# A nanobody against a virulence factor domain-containing protein

The target, a virulence factor domain-containing protein from Pseudomonadota: MEKVIVCWRDVPAQVIIKHRRKRATVELSERFQKAIDKAAMRAGKADSDAYMEDWCRRSSPHAGVGSLEDIAKNVADSIESDYSDDVLSKMVADVGYRVR

The starting nanobody: QVQLQESGGGLVQPGGSLRLSCAASGSISSIIAMGWYRQVPGKERELVATIAGLMLRNFADSARGRFTISRGNAKNTVYLQMNNLKPEDTAVYYCWSVSAAEFIEETWGQGTQVTVSS

Predicted starting complex, target first:
Amino acid sequence: MEKVIVCWRDVPAQVIIKHRRKRATVELSERFQKAIDKAAMRAGKADSDAYMEDWCRRSSPHAGVGSLEDIAKNVADSIESDYSDDVLSKMVADVGYRVR
Amino acid sequence: QVQLQESGGGLVQPGGSLRLSCAASGSISSIIAMGWYRQVPGKERELVATIAGLMLRNFADSARGRFTISRGNAKNTVYLQMNNLKPEDTAVYYCWSVSAAEFIEETWGQGTQVTVSS
């Protein structure tokens, strides 16, 4: 099965788990979109065309047990834990990029 | 797929006001931007106002100061408040949305006619 993370630059927004012809989607909490808004403003990418340019998808093979919905929720929970408010604030300061 | 339904167009006198509404349905969780474009016969569609993300608003110069754009309680509804309307605002107004999932995809509504005086 496939895991797709939909991001604006490095800031994740959505998790998609795909298997065969089925998918499950989980939206991350609003603090991620707030961070994206702030980063886009700082980067001078707030107008529609510039904003759309930096949306990207990151696909990888994924192994999980249970329904696609449970797998998507588990991935989303892991991202929520990994991206503290402090991490997101630092990413906003770096215009949407995560420190290496 | 996203489906867009506009409402609120019509005939109004110069100096009047109209409020356009657009509701998105279908795969709305992937919507990253919504807004309004307009088209006068024989010309290309032109931007009127957009909201990207939560609060990133953009306006054409002709709309700035007269029009406001807002979201509903969920990210699937957008409103265009048009004040101090002029004859040159006469056009078909199209709701527009952008989804960002596996790929970037634009969706357009059917359009609603706005006519300022005649």

The site combined target helices, bearing D37, M41, Y51 and M52, with strands bearing Q14, K18, R23, W55 and R57. Initially, the binder's CDR2 lay against target D37 and Y51, CDR1 reached Q14, Y51 and W55, and CDR3 met M52, W55 and the basic strand residues.

All structures, and all gains and losses reported here, were computational estimates rather than measurements. Each step edited the binder and was compared with the baseline, the best design up to that point. Nanobody numbering is sequential.

## M55→L, L56→I, A101→L

Summary for M55→L, L56→I and A101→L: a predicted setback. In CDR2, L55 added packing on target D37 and M41, while I56 kept the leucine's partners. In CDR3, L101 gained a backbone hydrogen bond to target R57. Losses elsewhere may have outweighed these: binder S30 released target Q14, and binder L54 stopped packing on K34 and D37.

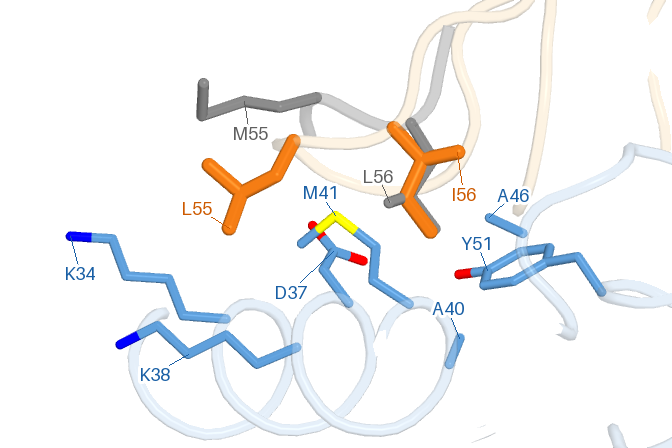
L56→I and M55→L near target D37, M41 and Y51, with old side chains gray, new ones orange and target residues blue. These views use one predicted model apiece and draw its polar contacts as dashes; the description keeps to bonds found in a majority of the models.

## A52→L, M55→L, L56→I

The predicted binding call for A52→L, M55→L and L56→I was a large gain. Binder L52 touched target S48 as well as Y51, and L55 spread over target K34, D37, K38 and M41. Two edits were shared with the previous step, so the difference lay in adding L52, keeping A101, or both. This design became the baseline.

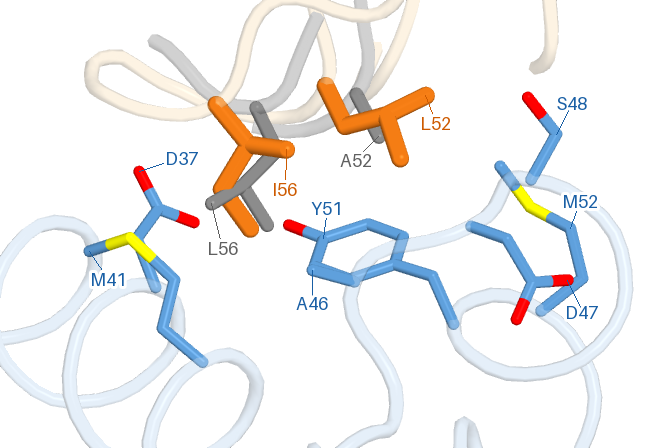
L56→I and A52→L beside target M41, S48 and Y51.

## S30→G, A33→I, E102→D

S30→G, A33→I and E102→D were likely an improvement. In CDR1, alanine had only grazed target M52, whereas I33 packed on target S48, Y51 and M52, plausibly burying more nonpolar surface. G30 gave up the hydrogen bond to target Q14. The shorter D102 retained salt bridges to target K18 and R23. All three edits entered the baseline.

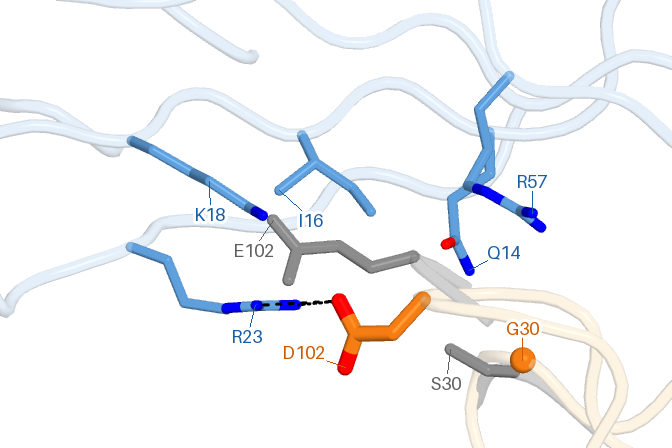
E102→D and S30→G with target Q14, K18, R23 and R57.

## I33→L, L54→F, I104→L

Summary for I33→L, L54→F and I104→L: a computed setback. Binder L33 kept target M52 but lost S48 and Y51, suggesting that branching mattered even at equal size. F54 reached no new partners, and L104's closer contact with target M52 did not rescue the design.

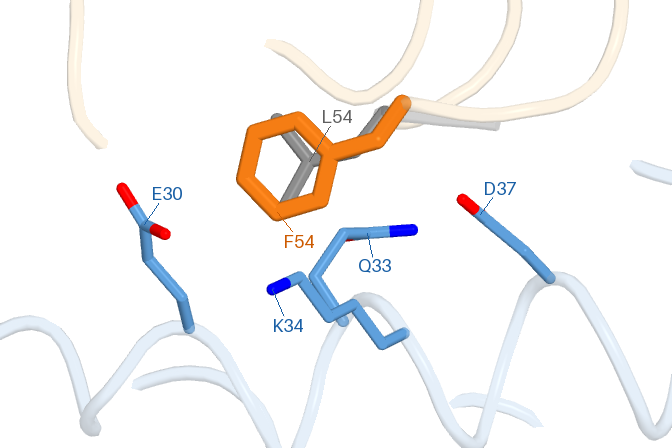
L54→F against target E30, Q33, K34 and D37.

## L52→V, G53→Y, A100→Q

The modelled call for L52→V, G53→Y and A100→Q was a large loss. Of leucine's four target partners, the shorter V52 kept only Y51. Y53 hydrogen-bonded to target E30 and packed along its helix, but may have displaced binder L54, which lost E30 and Q33. Q100 exchanged target W55 for V6.

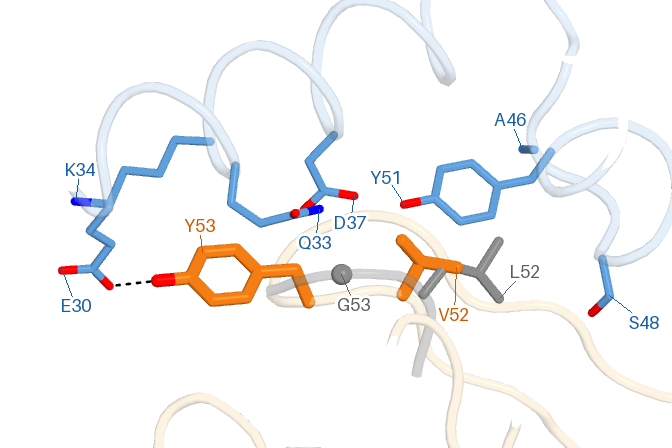
L52→V and G53→Y near target E30, Q33 and Y51.

## I32→V, L55→Y, A100→P

I32→V, L55→Y and A100→P were likely a setback. V32 preserved packing on target Y51 and W55, and P100 added target V6. Binder Y55, however, no longer packed on target D37 or K38, and binder I56 left Y51. The rigid ring perhaps followed the helix less well than leucine.

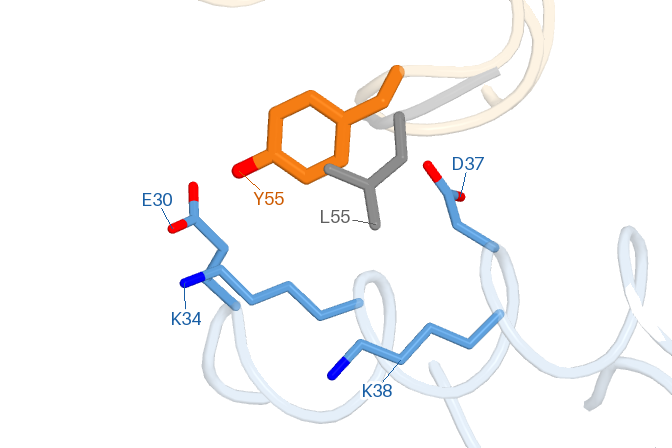
L55→Y beside target K34, D37 and K38.

## L52→I, G53→A, A100→T

Summary for L52→I, G53→A and A100→T: a large predicted setback. Binder I52 lost target A46 and S48, while A53 settled against target Q33. T100 added a backbone hydrogen bond to target R57, but binder D102 lost its salt bridge to K18. These modest edits thus accompanied changes on both sides of the site.

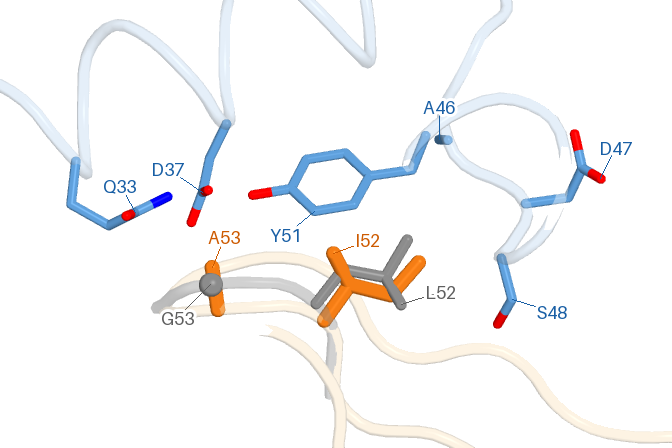
L52→I and G53→A with target Q33, A46, S48 and Y51.

## L54→R, I56→W, W96→E

The computed call for L54→R, I56→W and W96→E was a large loss. R54 formed a salt bridge with target E30 but left K34. Bulky W56 shifted toward target A40 and K45, abandoning D37 and Y51. In CDR3, E96 had no lasting contact where tryptophan had met target S48. The new ion pair apparently could not repay the lost packing.

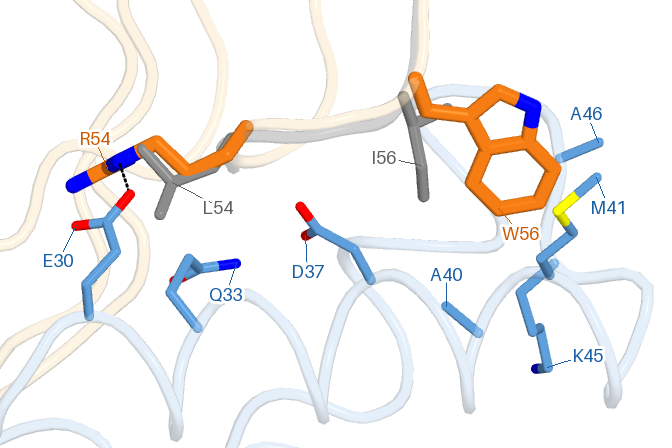
I56→W and L54→R near target E30, D37, M41 and K45.

## G53→P, A100→G, F103→W

G53→P, A100→G and F103→W were likely a major setback. No reliable binding pose emerged, so contacts could not explain the result. Proline may have constrained the CDR2 backbone, while G100 removed the methyl group that had rested on target W55.

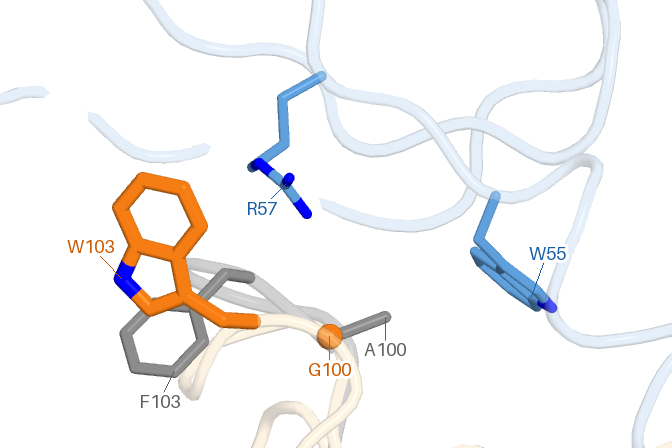
A100→G and F103→W near target W55 and R57, overlaid on the baseline's pose.

## I33→R, L52→F, G53→S

Summary for I33→R, L52→F and G53→S: a large modelled setback. The binder's placement was uncertain. Its I33 and L52 had both packed on target S48 and Y51, and a charge and a large ring may have suited that shared surface poorly.

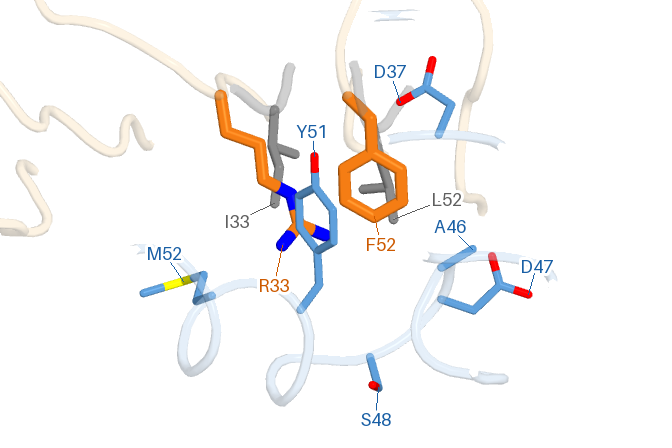
L52→F and I33→R beside target S48, Y51 and M52.

## L54→K, A100→R, F103→Y

The predicted call for L54→K, A100→R and F103→Y was a loss. Like arginine before it, K54 lost target K34, possibly through like-charge repulsion. Y103 made no steady contact. R100 kept target W55 and added hydrogen bonds to Q14 and R57, yet the design still fell behind.

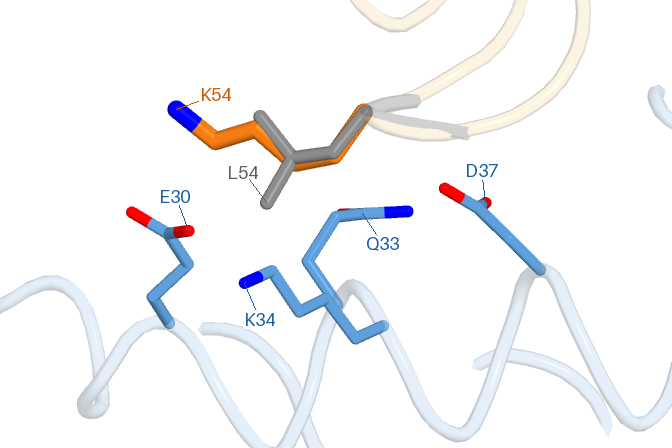
L54→K with target E30, Q33, K34 and D37.

## I56→A, F103→Q, I104→M

I56→A, F103→Q and I104→M were likely a major setback. A56 retained only target M41, losing D37, A46 and Y51, and binder L55 slipped off K34 and K38. Q103 stayed peripheral, while M104 packed on target M52 and W55. Reduced CDR2 packing seemed the most plausible cost.

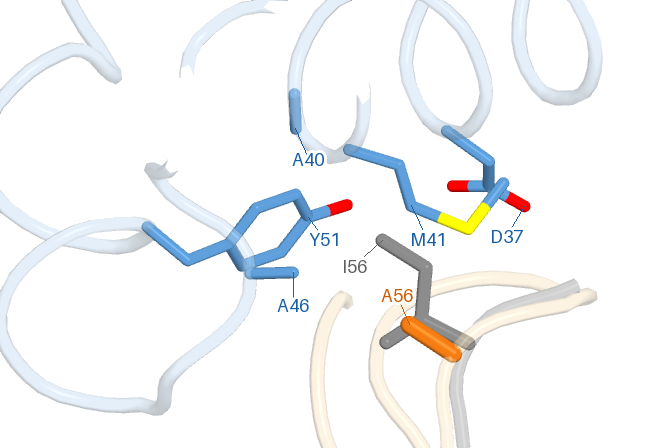
I56→A near target D37, M41, A46 and Y51.

## S29→D, G53→W, L55→M

Summary for S29→D, G53→W and L55→M: a large computed setback. D29 kept the backbone hydrogen bond to target Q14 but lost E27, a fellow acid. W53 reached target A13, Q33, I36 and W55, while binder M55 retained only its backbone bond to D37. Binder L52 and I56 each lost a partner, suggesting that the tryptophan disturbed its loop.

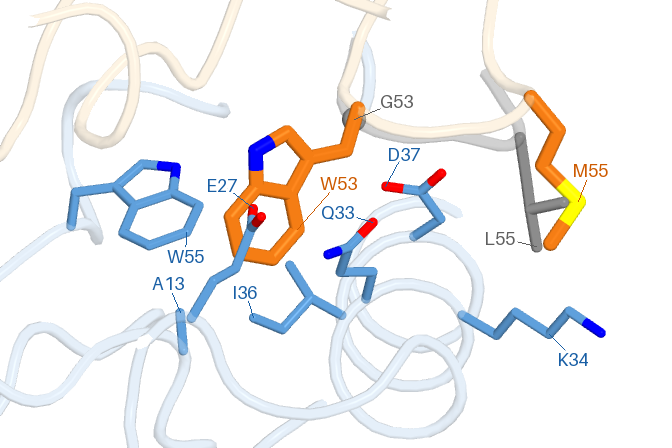
G53→W and L55→M among target Q33, I36, D37 and W55.

## G53→I, F103→V, I104→S

The modelled call for G53→I, F103→V and I104→S was a large loss. The complex could not be placed with confidence. All three original residues had only brushed the target, so the cause may have lain in loop shape, with branched isoleucine a poor substitute for flexible glycine.

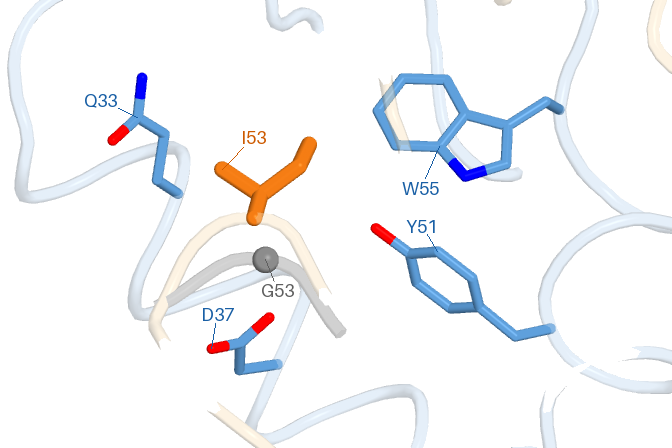
G53→I near target Q33, D37, Y51 and W55.

## S29→G, L54→P, I104→G

S29→G, L54→P and I104→G were likely a setback. P54 preserved the helix packing but lost the backbone hydrogen bond to target D37, consistent with proline's lack of an amide hydrogen. G29 kept its bond to target Q14 but left E27, and G104 made no lasting contact.

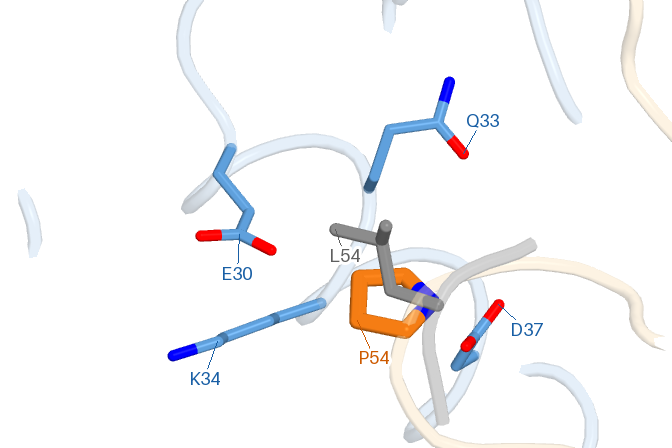
L54→P against target E30, Q33, K34 and D37.

## I32→L, D102→G, I104→Y

Summary for I32→L, D102→G and I104→Y: a predicted setback. L32 traded target Y51 for M52. G102 forfeited both salt bridges and the backbone bond to target R57, a loss that Y104's new hydrogen bond to the target M52 backbone apparently did not offset.

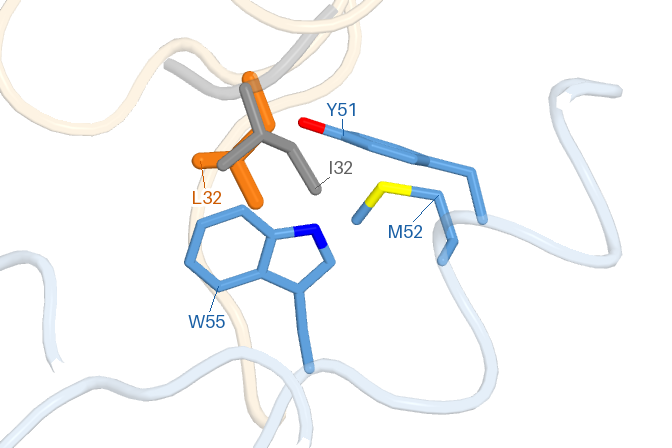
I32→L beside target Y51, M52 and W55.

## L55→R, D102→T, F103→Y

The computed call for L55→R, D102→T and F103→Y was a large loss. No dependable pose was found. Binder R55 would have brought positive charge near target K34 and K38, and T102 lacked the charge to pair with K18 and R23, but both explanations remained conjecture.

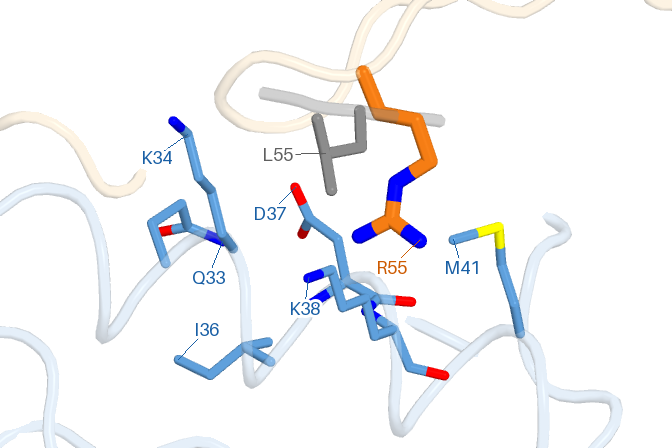
L55→R near target K34, D37 and K38, overlaid on the baseline's pose.

## I33→Y, L55→K, A101→M

I33→Y, L55→K and A101→M were likely a major setback. The pose was too uncertain to assign contacts. Y33 may have crowded target Y51 and M52, K55 may have been repelled by the target's helix lysines, and M101 enlarged a residue that had scarcely touched the strands.

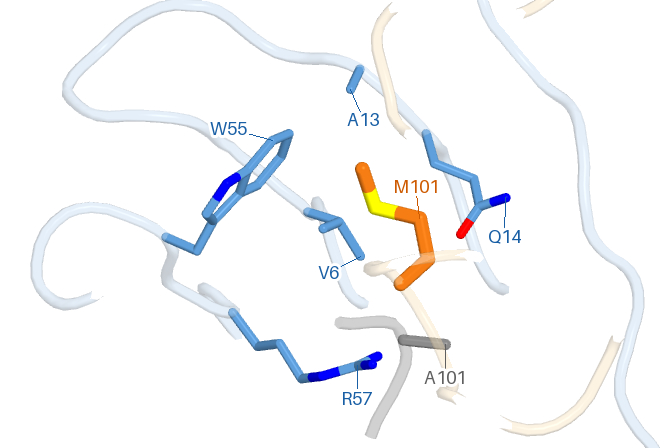
A101→M with target V6, Q14, W55 and R57.

## The resulting design and the target's preferences

The best design overall carried S30→G, A33→I, A52→L, M55→L, L56→I and E102→D. It was predicted to bind far better than the start, with a confidently modelled interface.

Its sequence: QVQLQESGGGLVQPGGSLRLSCAASGSISGIIIMGWYRQVPGKERELVATILGLLIRNFADSARGRFTISRGNAKNTVYLQMNNLKPEDTAVYYCWSVSAADFIEETWGQGTQVTVSS

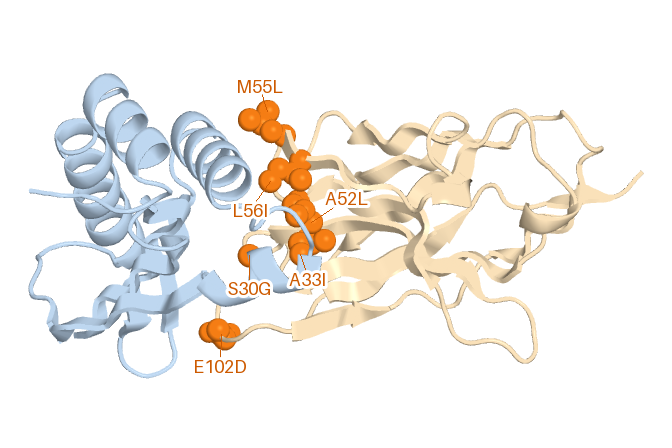
The whole final complex, with the target pale blue, the binder pale orange and side chains that differ from the start as orange spheres.

Because edits came in groups, the preferences at single positions were inferences. The predictions favored medium-sized aliphatic side chains around target Y51: binder I32, I33, L52 and I56, where even swapping isoleucine and leucine could shed contacts. They also favored binder L54 and L55 along the helix bearing target K34 and K38, with both backbones hydrogen-bonded to D37. In CDR3, they favored W96 on target S48, V98 on M52, a small A100 on W55, and an acid at binder position 102 facing K18 and R23.

The predictions argued against replacing binder G53, since every design that did so fell far behind. They also disfavored positive charge or proline at binder position 54, positive charge at 55, very small or bulky residues at 56, and extra contacts gained at the expense of the packing around target Y51.